A nanobody against an actinomycete FtsK/SpoIIIE protein

A tryptophan, set in a loop among acidic residues, distinguished the chosen site on the cell division protein FtsK/SpoIIIE from Actinomycetota. All structures and binding effects described here were model predictions, and experiments might find otherwise.

The target, possibly a single domain of the protein, was: MSLLEFWPDYGPGPLLTEDGKPADLQSLGLSGELVEELECWNGQYAEEKIPVDGNGDSAWLGEGRSLLLRTRDALACDVEVVVTEPWWGEDPT

The starting nanobody was: QVQLQESGGGLVQPGGSLRLSCAASGSPFRLYVMGWYRQPPGKQREWVATITKFGLATYADSVKGRFAISRDNAKNTVYLQMNDLKPEDTAVYYCNANRLRKESWGQGTQVTVSS

Predicted starting complex, target first:
């Protein structure tokens, strides 16, 4: 079982390996279209997008939740994606 | 593997203050949820405070209003400011780092609150 963290950030993302490095999205068996959507969405990341001191960017957050679910559906069954913050629509790890 | 080293413990009178530090090395500190735990004499280790990767702090009821957890990602350090210390705060204080259901612990620093 491989484990990935859903973690948008500056630079490559939004998936991190267990050792905290950006996962190679092309090597995960995801469609080119989904990879492009993940990268474009992650490229919009900025600190004000997340709801630490306010509501954040609700549209961007909603897109992220949809991408999380689509990514899980597209990954091999032996790859698990977890979240570590409460705003992705599920309890964090 | 992240490695943790606590410091700042000591002997203090009731009503006094101490600031604990925990220096982290060996892994990207910004990706860890950091916390403080304590083990009073003869008791099990108990949770004190947690700070998320984005700086949101939570506290055990017994320390709310007296303790403040903070982090400095540039220095790879988490702090515990302890004010209005009481004899029941006497314990070994442990730093904790958590990522992806894996925990790392420091060696602990002794805090003793006594007249």
């Amino acid at each position: 079982m491989s484990l990935l963290e859903f973690w948008p950030d500056y630079g490559p993302g939004p998936l991190l390996t267990e050792d905290g490095k950006p996962a190679d999205l092309q090597s995960l068996g995801l469609s080119g279209e989904l990879v492009e959507e993940l990268e474009c969405w992650n490229g919009q990341y900025a600190e004000e997008k997340i709801p630490v001191d306010g509501n954040g960017d609700s549209a961007w957050l909603g897109e992220g939740r949809s991408l999380l679910l689509r990514t899980r559906d597209a990954l091999a069954c032996d790859v698990e994606v977890v979240v570590t913050e409460p705003w992705w629509g599920e309890d964090p790890t | 593997q992240v490695q943790l080293q606590e410091s700042g413990g000591g002997l203090v009178q009731p009503g006094g203050s101490l600031r604990l530090s925990c220096a982290a090395s060996g892994s990207p500190f910004r990706l860890y949820v950091m916390g403080w735990y304590r083990q009073p004499p003869g008791k099990q280790r108990e949770w004190v405070a947690t700070i998320t990767k984005f700086g949101l702090a939570t506290y055990a009821d017994s320390v709310k209003g007296r303790f403040a957890i903070s982090r400095d990602n540039a220095k790879n350090t988490v702090y515990l400011q302890m004010n209005d210390l009481k004899p029941e705060d006497t314990a070994v204080y442990y730093c904790n780092a958590n990522r992806l259901r894996k925990e790392s612990w420091g060696q602990g620093t002794q805090v003793t609150v006594s007249s």

Residues were numbered sequentially along each chain, not by an antibody scheme. Each trial altered the baseline, the best design up to that point, in its binding loops (CDR1 to CDR3).

1. Histidine was put in place of the binder's Arg30, a CDR1 residue that formed a salt bridge with the target's Asp9. The variant came out level in the prediction, and the baseline stood. His30 only grazed Asp9, so the bridge had apparently contributed little.

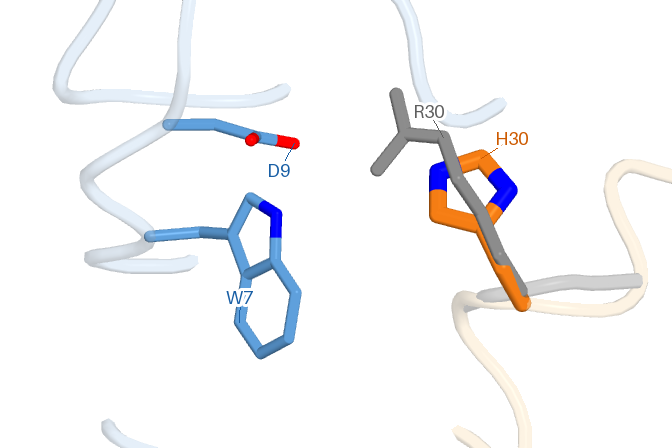
Histidine in place of Arg30 near Trp7 and Asp9, with the old side chain gray, the new one orange and target residues blue. Here and below, any dashes link polar atoms that lie close in one sampled model; the text follows the consensus of the predictions, so the two can differ.

2. Lysine was tried in place of Arg99 in CDR3, which paired with the target's Glu5 and hydrogen-bonded to the backbone of Thr17 and Glu18. The calculation disfavored the swap, and no reliable binding pose emerged. Lysine kept the charge but probably could not bridge these partners as arginine's broad guanidinium group did.

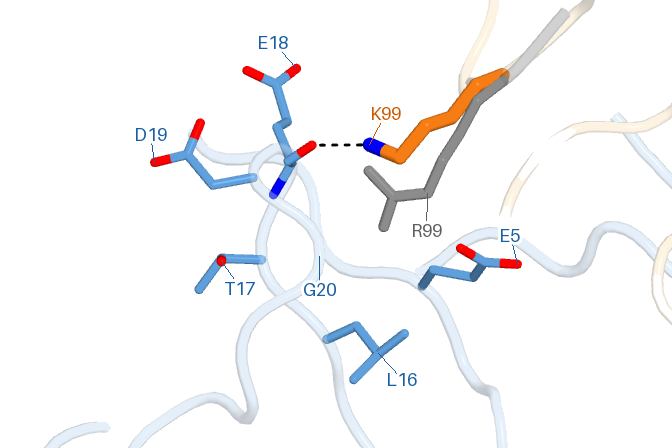
Lysine in place of Arg99, with the target's Glu5 and Leu16 to Gly20.

3. Isoleucine was next put in place of Arg99, the partner of the target's Glu5, Thr17 and Glu18. It underperformed in silico and could not be positioned with confidence. A hydrocarbon side chain offered neither charge nor hydrogen bonds, the likely needs of this polar patch.

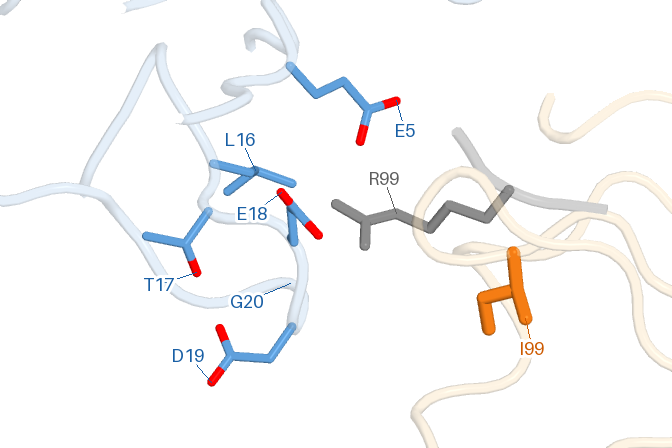
Isoleucine in place of Arg99, laid onto the earlier pose, with the target's Glu5 and Leu16 to Gly20.

4. In CDR2, arginine went in place of Phe54, which rested against the target's Trp7, Ile50, Val52, Glu85 and Trp87. The swap was expected to enhance affinity and entered the baseline. Arg54 packed against Trp7, Tyr45, Ile50 and Glu85, hydrogen-bonded to Tyr45 and the Pro8 backbone, and formed a salt bridge with Glu85. Its long stem and charged tip seemed to suit a pocket both hydrophobic and polar. Elsewhere, the binder's Leu56 reached Pro86, while Leu31 slipped off Trp7 and Leu16, and Lys53 lost its hydrogen bond to Thr84.

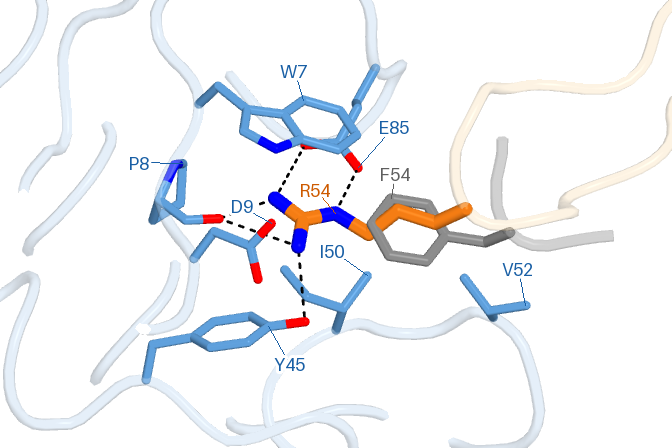
Arginine in place of Phe54, with target residues including Trp7, Pro8, Tyr45, Ile50 and Glu85.

5. Histidine in place of Arg30 was combined with glycine in place of Lys53 in CDR2. Arg30 by now only brushed the target's Gly20, whereas Lys53 paired with Glu5 and lay against Trp7. The pair came out ahead in the prediction and was carried forward. Both new residues scarcely reached Trp7, but the binder's Leu31 regained Trp7 and Leu16. Arg54 added a salt bridge to Asp9, although its packing against Glu85 lapsed, as did that of Leu100 against Glu5. Smaller side chains may have let the loops settle, but this trial could not apportion the credit.

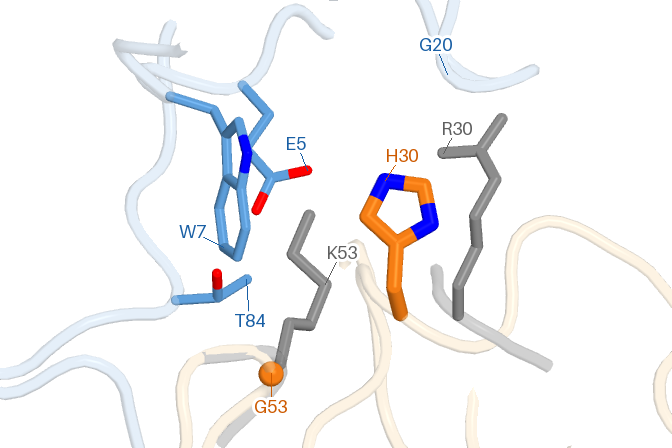
Glycine in place of Lys53 and histidine in place of Arg30, with the target's Glu5, Trp7, Gly20 and Thr84.

6. Phenylalanine was introduced in place of Pro28, a CDR1 residue in faint contact with the target's Asp19 and Gly20. The score showed no real difference, and proline stayed. The ring lay against both residues, but this small, polar surface presumably offered it little reward.

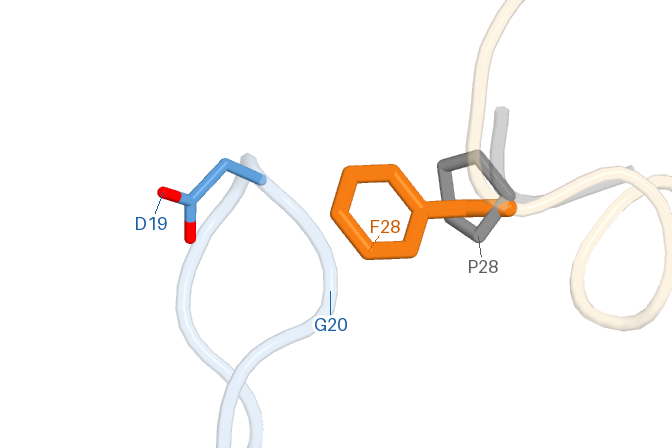
Phenylalanine in place of Pro28, with the target's Asp19 and Gly20.

7. Glycine was put in place of Leu31, which packed from CDR1 against the target's Trp7 and Leu16. The variant was inferior by the score. Gly31 merely skimmed Glu5 and Thr84. The binder's Pro28 settled against Asp19 and Gly20, and His30 against Trp7, but this apparently did not repay the loss of leucine's hydrophobic fit.

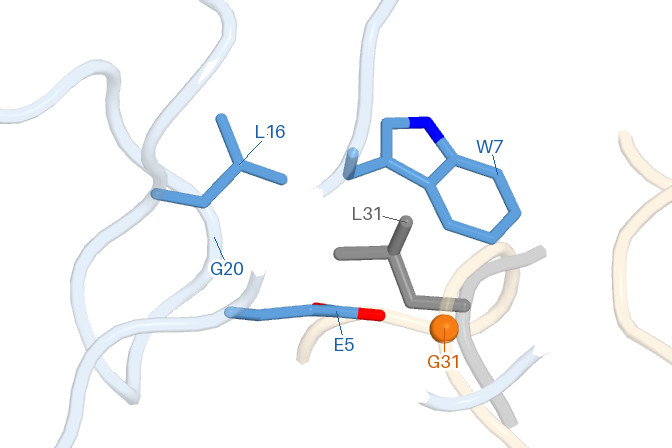
Glycine in place of Leu31, with the target's Glu5, Trp7, Leu16 and Gly20.

8. Glutamine in place of Leu31 tested the same contact with the target's Trp7 and Leu16. It came out far behind in the prediction. Gln31 still packed against both, and the binder's Leu100 gained contact with Leu3, but Arg54 lost its bridge to Asp9. A polar amide on this hydrophobic patch may have cost more than having no side chain at all.

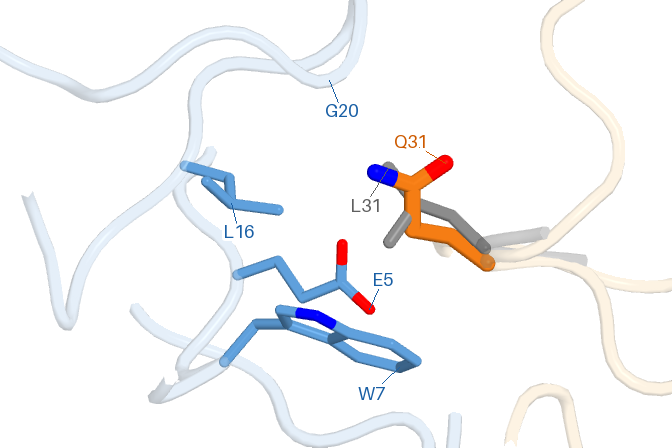
Glutamine in place of Leu31, with the target's Glu5, Trp7, Leu16 and Gly20.

9. Arginine was restored in place of His30, which lightly touched the target's Trp7. The two performed about equally in silico, so histidine remained. Arg30 paired with Asp9 while the binder's Arg54 ceased to, suggesting a simple exchange of partners. The tie also pointed to Gly53 as the source of the gain in trial 5.

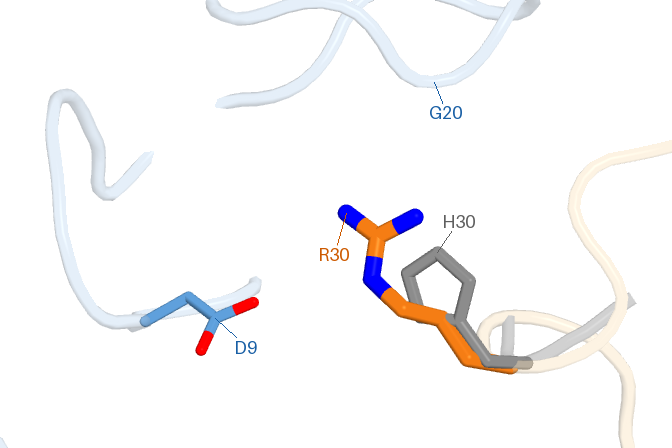
Arginine in place of His30, with the target's Asp9 and Gly20.

10. Isoleucine in place of Gly53 accompanied phenylalanine in place of Arg54. Gly53 had hardly met the target's Trp7, while Arg54 packed against Trp7, Tyr45 and Ile50 and made polar contacts with Pro8, Asp9, Tyr45 and Glu85. The calculation strongly disfavored the pair and found no dependable pose. Crowding at position 53, the loss of arginine's polar bonds, or both could have been responsible.

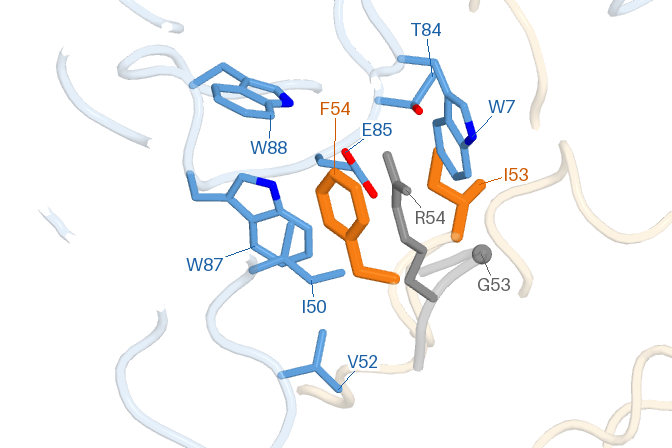
Isoleucine in place of Gly53 and phenylalanine in place of Arg54, laid onto the earlier pose, with target residues including Trp7, Ile50, Glu85 and Trp87.

11. Threonine alone was tried in place of Arg54, whose contacts ran from the target's Trp7 and Asp9 to Tyr45, Ile50 and Glu85. This swap was expected to reduce affinity greatly, and the binder's placement became uncertain. Threonine was probably too short to fill the pocket, and it had no charge for the acidic residues.

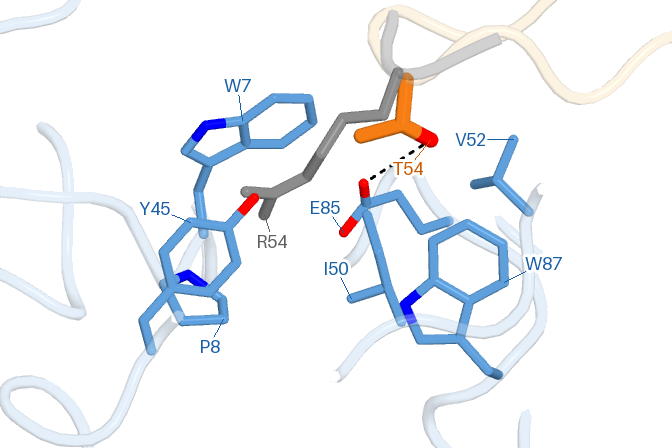
Threonine in place of Arg54, with target residues including Trp7, Pro8, Tyr45, Ile50 and Glu85.

12. Asparagine went in place of Val33, a CDR1 residue just within reach of the target's Thr84. The variant was far superior by the score and became the baseline. Asn33 hydrogen-bonded to the Thr84 backbone, while the binder's Leu100 regained Glu5 and Leu56 left Pro86. The amide probably satisfied a backbone group that valine could only cover.

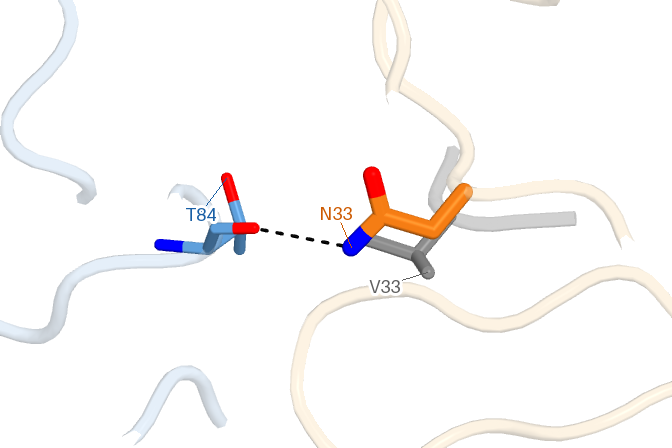
Asparagine in place of Val33, with the target's Thr84.

13. In CDR3, phenylalanine in place of Leu100 was paired with glycine in place of Arg101. Leu100 lay against the target's Leu3, Glu5 and Glu18, and Arg101 formed a salt bridge with Glu80 and rested on Thr93. The combination underperformed in silico. Phe100 kept leucine's contacts and added Val82 and Thr84, but Gly101 only grazed Thr93, and the binder's Arg99 lost its bond to Thr17. The polar losses may have outweighed the extra packing, though the swaps were not separated.

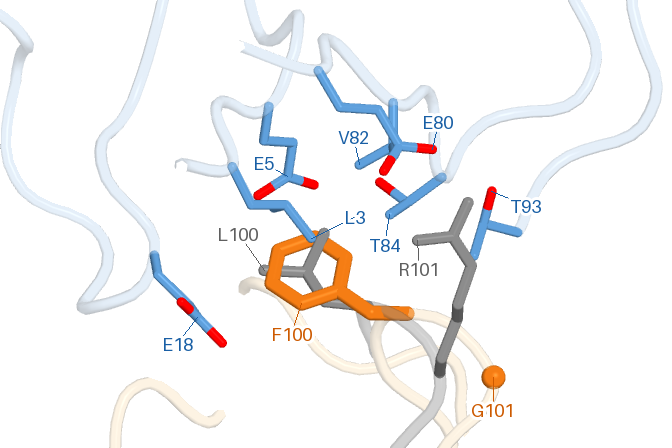
Phenylalanine in place of Leu100 and glycine in place of Arg101, with target residues including Leu3, Glu80, Val82 and Thr93.

14. Glutamine was put in place of Arg99, which still joined the target's Glu5 to the backbone of Thr17 and Glu18. The prediction placed it far behind. Gln99 hydrogen-bonded to Glu5 but lost the salt bridge and the backbone bonds. Taken with lysine and isoleucine, this suggested a need for charge, reach and multiple hydrogen-bond donors together.

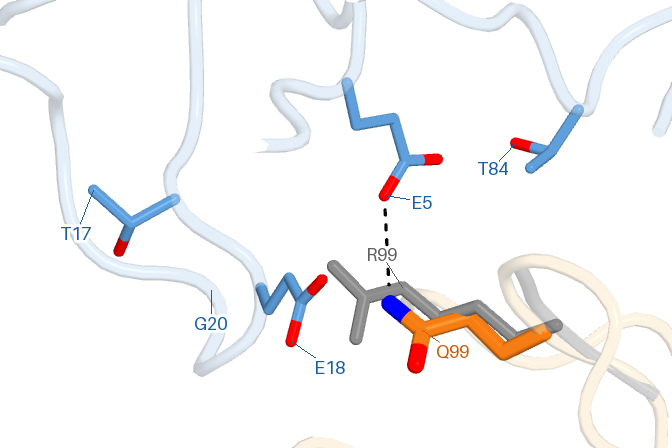
Glutamine in place of Arg99, with target residues including Glu5, Thr17 and Glu18.

15. Isoleucine was tried in place of its isomer Leu31, which lay against the target's Trp7 and Leu16. The calculation heavily disfavored it. Ile31 kept Trp7 but lost Leu16, while the binder's Arg54 gained packing against Glu85 and Trp87. Branching nearer the backbone may have spoiled the fit, although the contacts did not fully explain so large a penalty.

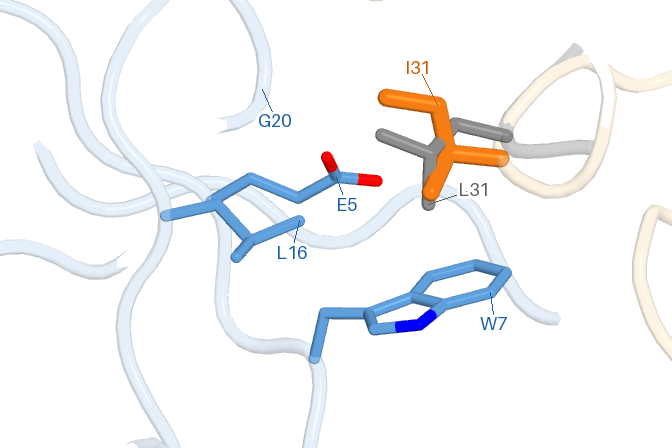
Isoleucine in place of Leu31, with the target's Glu5, Trp7, Leu16 and Gly20.

16. Isoleucine went in place of Arg101, the partner of the target's Glu80 and Thr93. The swap was expected to reduce affinity and was not kept. Ile101 made no lasting contact with the target. The lost salt bridge was the likely cause, and it could also have contributed in trial 13.

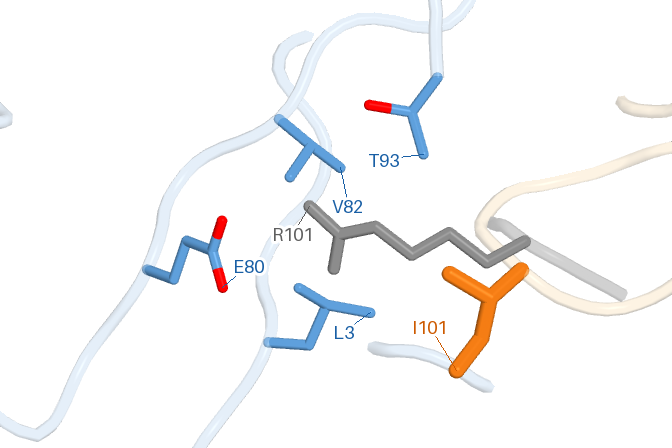
Isoleucine in place of Arg101, with the target's Leu3, Glu80, Val82 and Thr93.

The best design overall was that of trial 12, carrying His30, Asn33, Gly53 and Arg54. It came out far ahead of the start in the prediction, with a confidently modelled interface.

Its sequence was: QVQLQESGGGLVQPGGSLRLSCAASGSPFHLYNMGWYRQPPGKQREWVATITGRGLATYADSVKGRFAISRDNAKNTVYLQMNDLKPEDTAVYYCNANRLRKESWGQGTQVTVSS

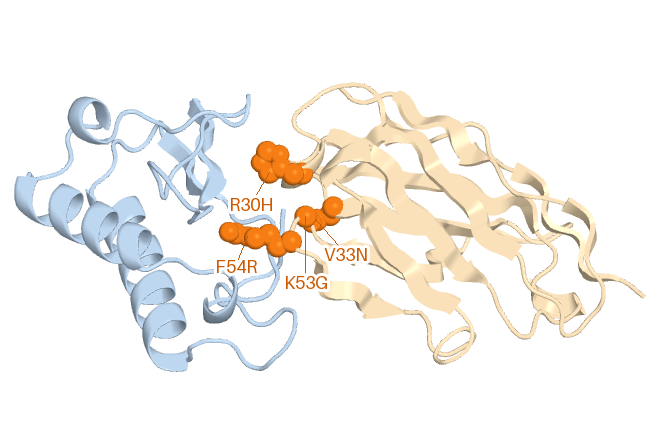
The final complex, with the target pale blue, the binder pale orange and side chains differing from the start as orange spheres.

The predictions favored a binder that met this acidic surface with well-placed arginines: at position 54 for the Trp7, Tyr45, Ile50 and Glu85 pocket, at 99 for Glu5 and the backbone of Thr17 and Glu18, and at 101 for Glu80. They also favored leucine at 31 against Trp7 and Leu16, asparagine at 33 for the Thr84 backbone, and glycine over lysine at 53. The binder's Leu56 (against Val52 and Trp87), Leu100 (against Leu3, Glu5 and Glu18) and Lys102 (paired with Glu18) completed the interface but were never varied alone. Positions 28 and 30 tolerated the swaps tried. By these calculations, the changes to avoid were shortening or neutralizing the arginines at 54, 99 and 101, and giving position 31 a polar or differently branched side chain, or none.